# Side-chain requirements for a nanobody directed at PurS

An acidic protein surface is a demanding partner, because its carboxylates are well solvated and a binder must compensate for any water it displaces. The site considered here, on the PurS subunit of phosphoribosylformylglycinamidine synthase from the Terrabacteria group, set a carboxylate-rich helix beside a β-strand, mixing charge with nonpolar side chains and accessible backbone. All structures and outcomes were computational predictions, untested by experiment.

Target sequence: MEETFSVRVDVMLRQEINDPQGLAIANGLRELGYHEVSKVRAGKRIDLQLRAENAEDAITKADSMASSLLANLVIEDYSITLI

Starting nanobody sequence: QVQLVESGGGPVEAGGSLRLSCAASGRTSGIFIMAWFRQAPGKEREFLSVLFWKTGYTSIADSVKGRFTMSRDPAKITVYLQMNGLKPEDTAVYYCAAQSGEIVYGLYRANGYYDWGQGTQVTVSS

Predicted complex (target, then binder):
């Protein structure tokens, strides 16, 4: 019997990849007076619901979705959390 | 912080079987996922199987499905890889790996695993 699981996929650029959005955010924060900021990285949080037999099956399916579509594995990494 | 020690490798004839073991020690209470990888000469580490520690649920790579199975012994904090029908192409260093916590950093990718054993050599002769 399948159940519905809520899964969170966080997608971030790998550390060696330049992050123009993160740089722009860091510059904006410094302009507002937050000079303690040295580095900002920005990414995507993707929350989804899926049917699966159990929690492990849900994680396995979500991992396949992340590696196939949700993350560009050339430049990004991802992580998966059950919600 | 988790130490992993593989054993059970060695020479074996084609068609034969081996059972690899990976014993975990140290801060083992946080182990979430354990996996087997292998690395043939000149190649990158290849995912073979993963086991979710709490339940024993396993997933195995299509390339070895039907020949390899993964299991665990919770009392010994040990996972096993049963390898049957071995072929010369299975010759590699076999590694055990673990992810701790509750966040999965990729099931099938070596760079998602932070704790690694030193590996055990399997050599399959024709």

Residues were numbered sequentially along each chain, without an antibody numbering scheme. The nanobody initially met the target's helix through CDR2, and both helix and strand through CDR3. Each variant was built on, and compared with, the best design so far, termed the template.

## 1. Leu107Gly

Leu107, in the binder's CDR3, lay against the target's helical Thr60 and Asp63, and its backbone hydrogen-bonded to Asp63. Leu107Gly was predicted to fall far below the template. No reliable binding arrangement emerged. Glycine removes the nonpolar side chain and loosens the backbone, and either effect could have unseated the loop.

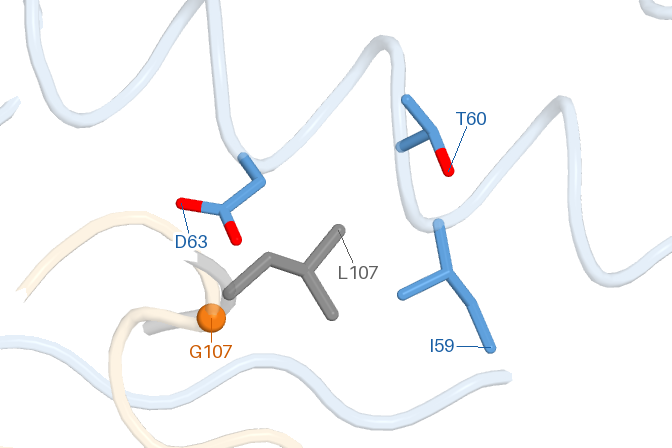
Leu107Gly beside Ile59, Thr60 and Asp63, with the old side chain in gray, the new in orange and target residues in blue. Throughout, dashed lines are the polar contacts of just the one model drawn; the text goes by what most predictions agree on, which may be fewer bonds.

## 2. Tyr57Thr

The binder's Tyr57, in CDR2, rested on Asn54, Glu56 and Asp57 of the target. Calculations indicated that Tyr57Thr was roughly neutral toward complex formation, and it was not retained. Threonine made no persistent contact and the binder's Tyr108 left the target's Asp63, while its Phe32 reached the target's Ile59. The tyrosine's contacts therefore seemed dispensable.

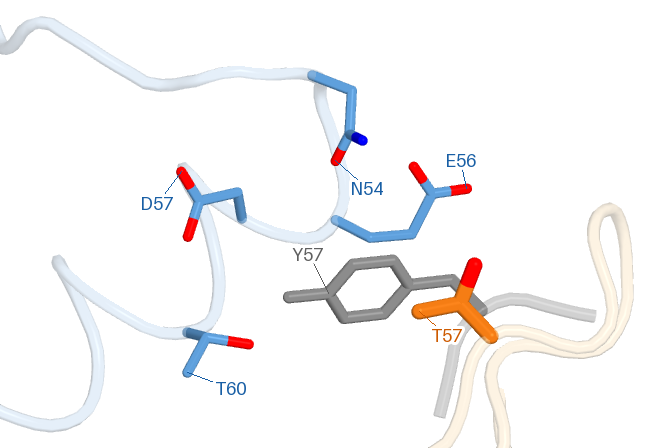
Tyr57Thr near the target's Asn54, Glu56, Asp57 and Thr60.

## 3. Asn111Arg

Asn111 of CDR3 only grazed Asp77 on the target's strand. Judged against the template, Asn111Arg conferred improved predicted binding, and it was carried forward. The longer, cationic side chain formed a salt bridge with Asp77 and lay against the target's Arg14. The ion pair apparently outweighed any repulsion between the arginines.

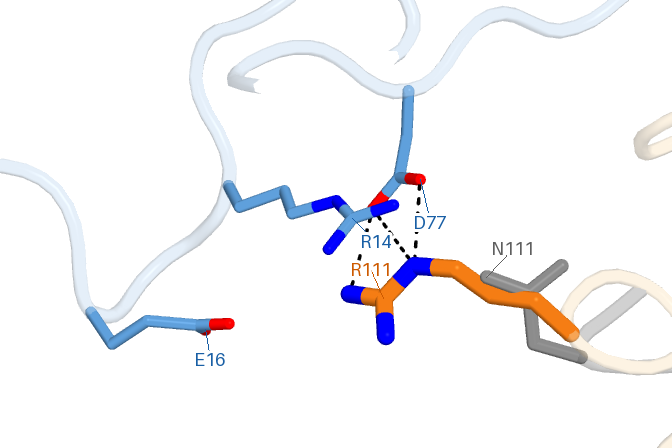
Asn111Arg with the target's Arg14, Glu16 and Asp77.

## 4. Phe52Val

Phe52 of CDR2 covered Glu56 and Ile59 on the target's helix. In the Phe52Val variant, the modelled association was far weaker than in the template. The nanobody could not be placed with confidence. Valine, although nonpolar, was probably too short to cover the surface that the ring had buried.

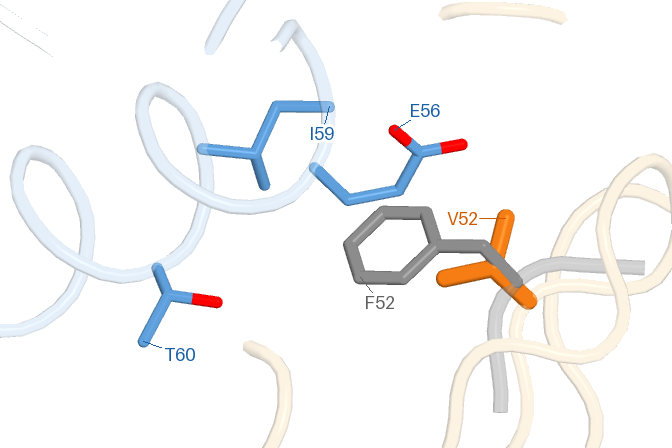
Phe52Val opposite the target's Glu56, Ile59 and Thr60.

## 5. Ile103Val + Gly106Ser

In CDR3, Ile103 skimmed the target's Ser79, Ile80 and Thr81, and Gly106 lay loosely by its Asp63 and Tyr78. With both replaced, binding was expected to be much poorer. Val103 remained peripheral and Ser106 met Tyr78, but the binder's Arg109 lost both Tyr78 and its salt bridge to Asp77, and Leu107 left the target's Ile59. The loop may have shifted, though neither replacement could be singled out.

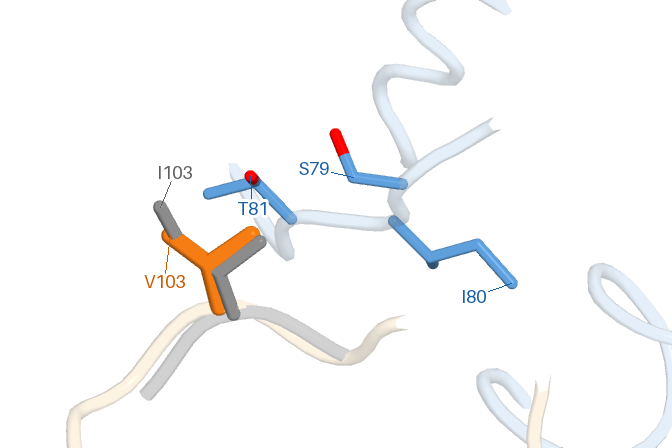
Ile103Val alongside the target's Ser79, Ile80 and Thr81.

## 6. Phe52Ile

Here the binder's Phe52, which spanned the target's Glu56 and Ile59, became isoleucine. The variant underperformed the template in the predictions. Ile52 kept Glu56 but not Ile59, and the binder's Tyr57 and Leu107 lost the target's Asp57 and Thr60, respectively. The penalty was milder than with valine, consistent with a need for nonpolar bulk and reach.

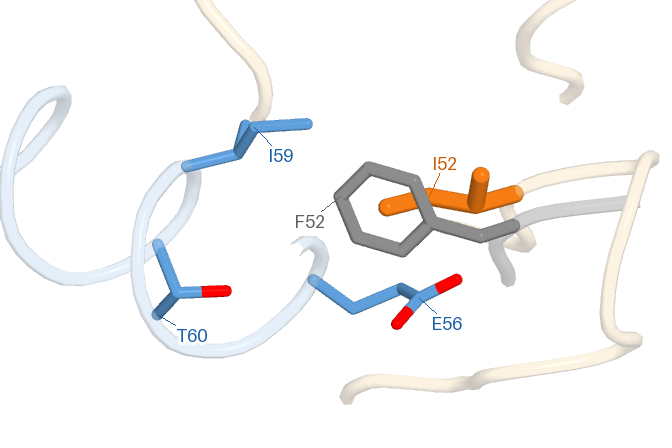
Phe52Ile facing the target's Glu56, Ile59 and Thr60.

## 7. Gly106Pro + Arg111Gly

The binder's Gly106 sat lightly by the target's Asp63 and Tyr78, while Arg111 paired with Asp77 and touched Arg14. Calculations indicated little net effect on complex formation, and the template stood. Gly111 made no lasting contact, and Pro106 settled on Tyr78. The binder's Phe52 and Val104 gained the target's Thr60 and Ile80, respectively, while Leu107 lost Ile59 and Arg109 lost Tyr78. New packing or a stiffer loop may have offset the missing salt bridge.

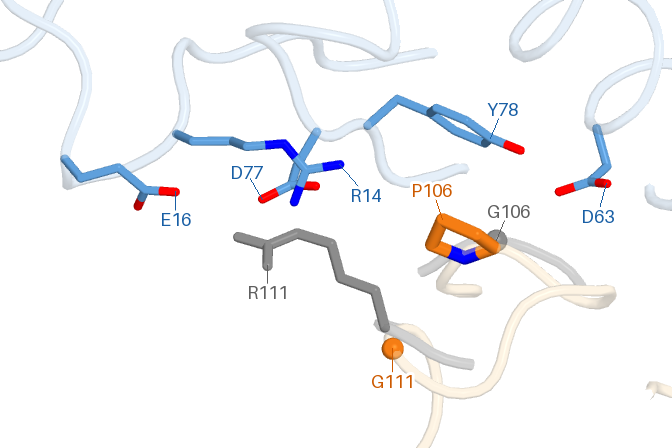
Gly106Pro + Arg111Gly among the target's Arg14, Glu16, Asp63, Asp77 and Tyr78.

## 8. Ile103Lys

The binder's Ile103 had only glancing contact with the target's strand from Ser79 to Thr81. Relative to the template, Ile103Lys improved predicted binding, and it was adopted. Lysine lay against Ser79, although the binder's Tyr57 and Leu107 lost the target's Asp57 and Ile59, respectively. No new salt bridge appeared, so any benefit from its charge was presumably a longer-range attraction to the acidic surface.

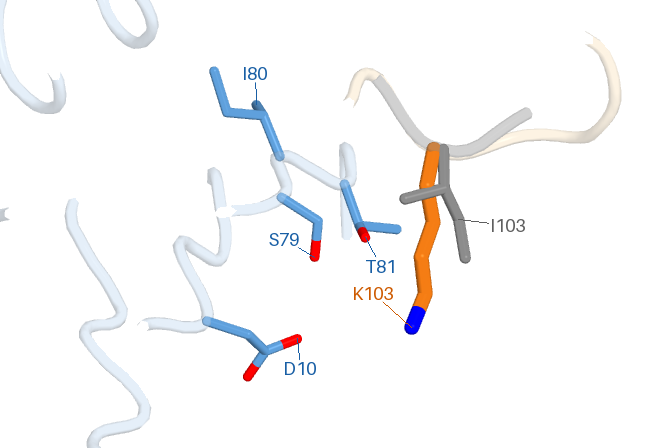
Ile103Lys near the target's Asp10, Ser79, Ile80 and Thr81.

## 9. Leu107Ile

The binder's Leu107, seated on the target's Thr60 and Asp63, was exchanged for its isomer. The modelled association was about as strong as in the template, which was kept. Isoleucine preserved both contacts and the backbone hydrogen bond, and the binder's Tyr57 gained the target's Asn54 and Asp57. Aliphatic bulk seemed to matter more than branching.

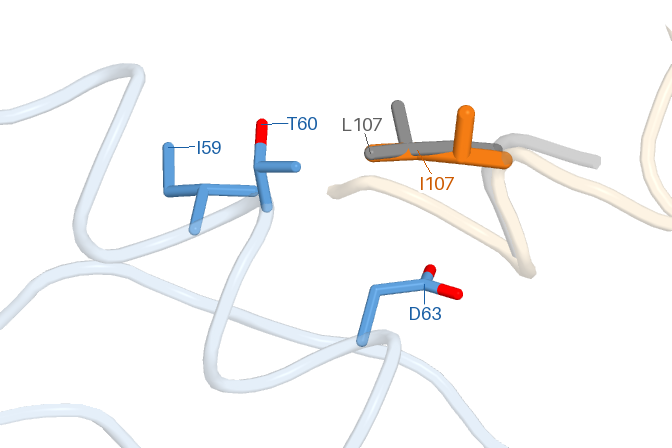
Leu107Ile against the target's Ile59, Thr60 and Asp63.

## 10. Tyr108Ile

In this template, Tyr108 of CDR3 merely brushed the target's Thr60 and Asp63. With Tyr108Ile, binding was expected to be comparable, and the replacement was set aside. Isoleucine stayed marginally in touch with Asp63, and the binder's Tyr57 regained the target's Asp57. The aromatic ring apparently contributed little.

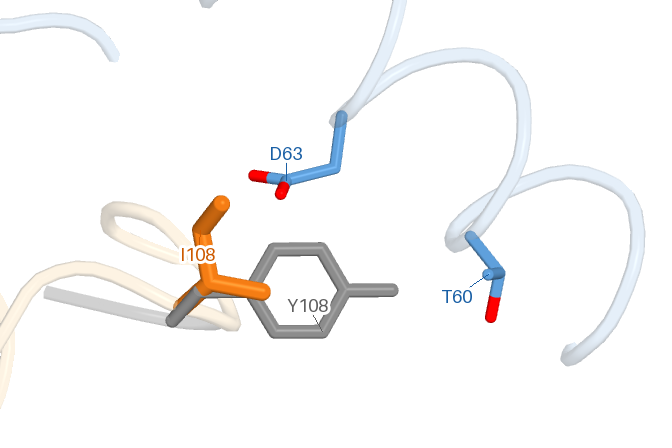
Tyr108Ile near the target's Thr60 and Asp63.

## 11. Thr55Ile + Arg111Val

Thr55 of CDR2 hydrogen-bonded to the target's Glu56, and the binder's Arg111 formed a salt bridge with Asp77. The variant was predicted to perform far worse than the template. Ile55 still touched Glu56 but could not supply the hydrogen bond, and Val111 had no stable contact. Two carboxylates thus lost polar partners, a plausible cost that could not be apportioned between the replacements.

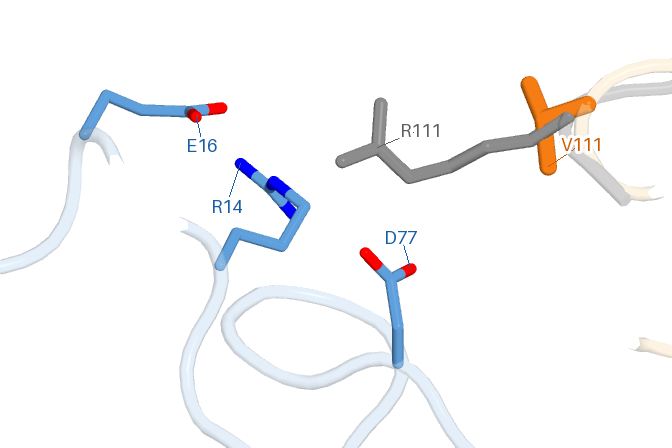
Arg111Val with the target's Arg14, Glu16 and Asp77.

## 12. Glu102Phe

Glu102 of CDR3 scarcely reached the target's Ile80. Calculations indicated that Glu102Phe was essentially neutral toward complex formation, so it was not kept. The ring rested on the target's Thr81, and the binder's Tyr57 picked up the target's Asn54. Extra packing at this margin seemed to be worth little.

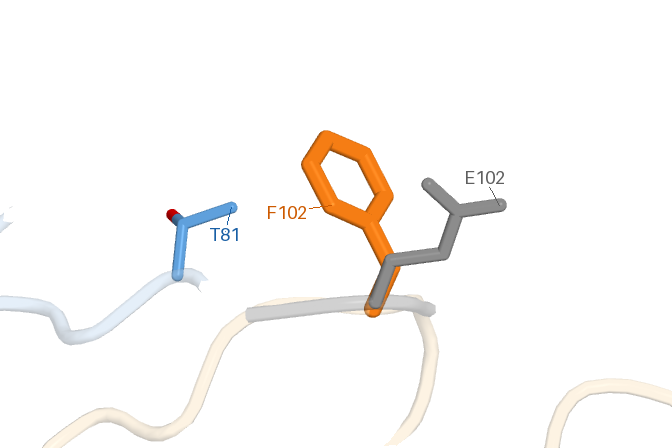
Glu102Phe beside the target's Thr81.

## 13. Gly106Arg + Tyr108Ile

Both binder residues had faint contacts, Gly106 with the target's Asp63 and Tyr78, and Tyr108 with its Thr60 and Asp63. Judged against the template, the pair greatly diminished predicted binding. Ile108 remained marginal. Arg106 lay on Tyr78 and paired with Asp77, but the binder's Arg109 lost its own bridge to that aspartate and Arg111 stopped packing on it. Since Tyr108Ile alone had been neutral, the likelier cause was Arg106, competing for an already occupied carboxylate.

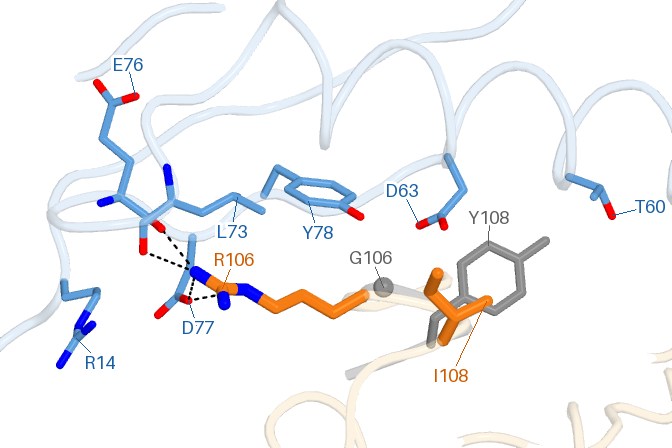
Gly106Arg + Tyr108Ile amid the target's Arg14, Thr60, Asp63, Leu73, Glu76, Asp77 and Tyr78.

## 14. Val104Leu + Arg109His

Val104 of CDR3 touched the target's Ile59 and shared a backbone hydrogen bond with Ile80, while Arg109 lay on Leu73 and paired with Asp77. In this variant, the computed association was far weaker than in the template. Leu104 kept valine's interactions and added packing on Asp63 and Ile80, whereas His109 had only a trace of contact with Leu73. The binder's Arg111 stopped packing on Asp77 and hydrogen-bonded to the backbone of the target's Leu73 and Glu76. Loss of the Arg109 salt bridge was a plausible cause, but was not isolated.

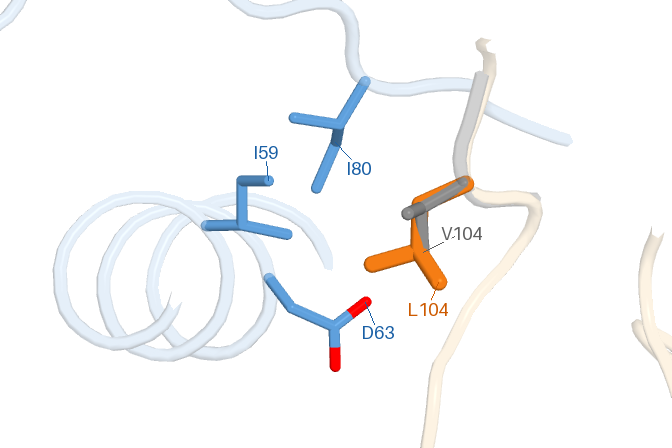
Val104Leu with the target's Ile59, Asp63 and Ile80.

## 15. Glu102Arg + Leu107Tyr

The binder's Glu102 lay at the fringe by the target's Ile80, and Leu107 sat on Thr60 and Asp63. With both replaced, binding was expected to be much poorer. Arg102 remained peripheral. Tyr107 hydrogen-bonded to Thr60 and kept the backbone bond to Asp63 but no longer packed on it, and the binder's Arg109 left the target's Leu73. The ring may have fitted the helix poorly, although a contribution from Arg102 could not be excluded.

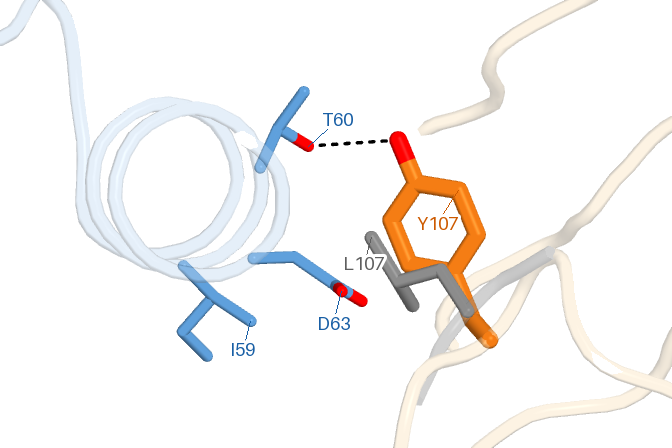
Leu107Tyr against the target's Ile59, Thr60 and Asp63.

## 16. Gly106Val

The binder's Gly106, loosely adjacent to the target's Asp63 and Tyr78, was now replaced alone. The variant was predicted to rank far below the template. Valine contacted Tyr78 and the binder's Tyr57 gained the target's Asn54 and Asp57, while Arg111 stopped packing on Asp77. These modest changes did not explain so large a penalty. Because proline had been tolerated in a paired variant, loop conformation may have mattered more than size alone.

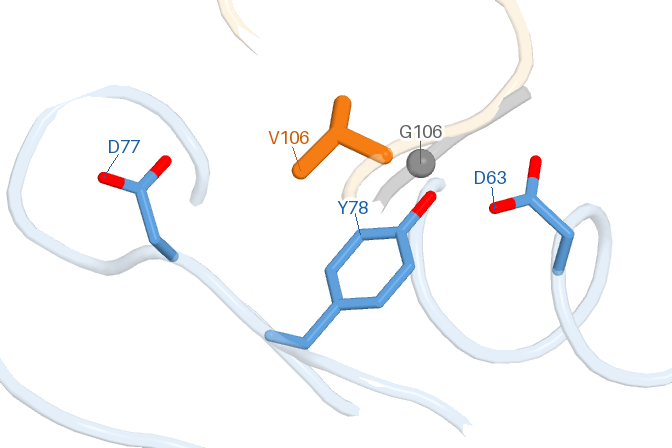
Gly106Val near the target's Asp63, Asp77 and Tyr78.

## 17. Glu102Asp + Tyr108Lys

The binder's Glu102 hardly touched the target's Ile80, and Tyr108 was similarly marginal at Thr60 and Asp63. Calculations indicated that the pair favored complex formation, and it became the template. Asp102 and Lys108 made only slight contact with Ile80 and Asp63, respectively, while the binder's Tyr57 regained the target's Asn54 and Asp57. Added positive charge near the acidic helix may have helped, but no new salt bridge formed and neither replacement was tested alone.

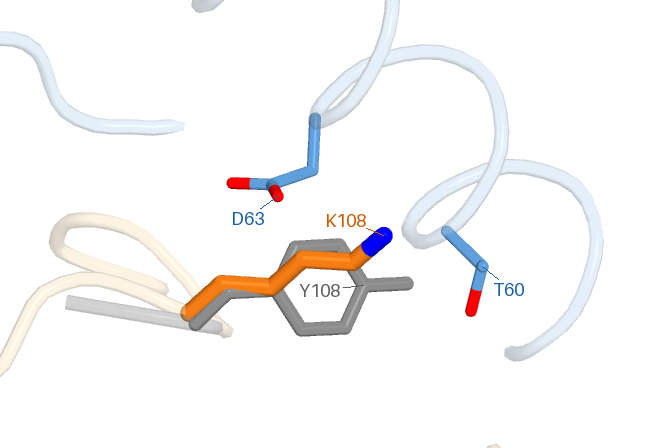
Tyr108Lys near the target's Thr60 and Asp63.

## The resulting design and the requirements of the site

The best design combined Glu102Asp + Ile103Lys + Tyr108Lys + Asn111Arg. It was predicted to bind far better than the starting nanobody, with a confidently modelled interface.

Final sequence: QVQLVESGGGPVEAGGSLRLSCAASGRTSGIFIMAWFRQAPGKEREFLSVLFWKTGYTSIADSVKGRFTMSRDPAKITVYLQMNGLKPEDTAVYYCAAQSGDKVYGLKRARGYYDWGQGTQVTVSS

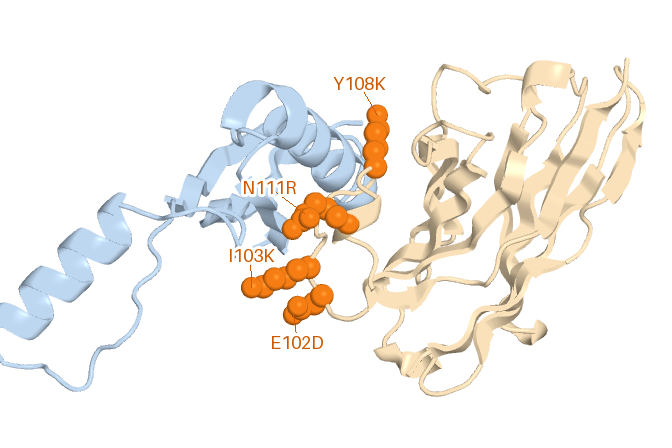
The final complex, with the target in pale blue, the binder in pale orange and side chains that differ from the start as orange spheres.

Against the target's helix, the predictions favored a large nonpolar residue, best of those tried phenylalanine, at binder position 52 over Glu56 and Ile59, and leucine or isoleucine at 107 over Thr60 and Asp63. The binder's Thr55 hydrogen bond to Glu56 and Val104 backbone bond to Ile80 persisted in the final design, although their separate worth was not established.

Toward the strand, the predictions favored arginines at binder positions 109 and 111, both paired with the target's Asp77, though the latter could be spared when proline occupied 106. Lysine was favored at 103 and, together with Asp102, at 108. Binder positions 57, 102 and 108 each tolerated a quite different side chain.

The predictions argued against shrinking binder residues 52 or 107 and against valine or arginine in place of Gly106. They also disfavored the paired variants that contained Ser106 or Tyr107, or that removed Thr55 or Arg109. Overall, they favored preserving nonpolar cover on the helix and adding positive charge where it did not displace an existing ion pair.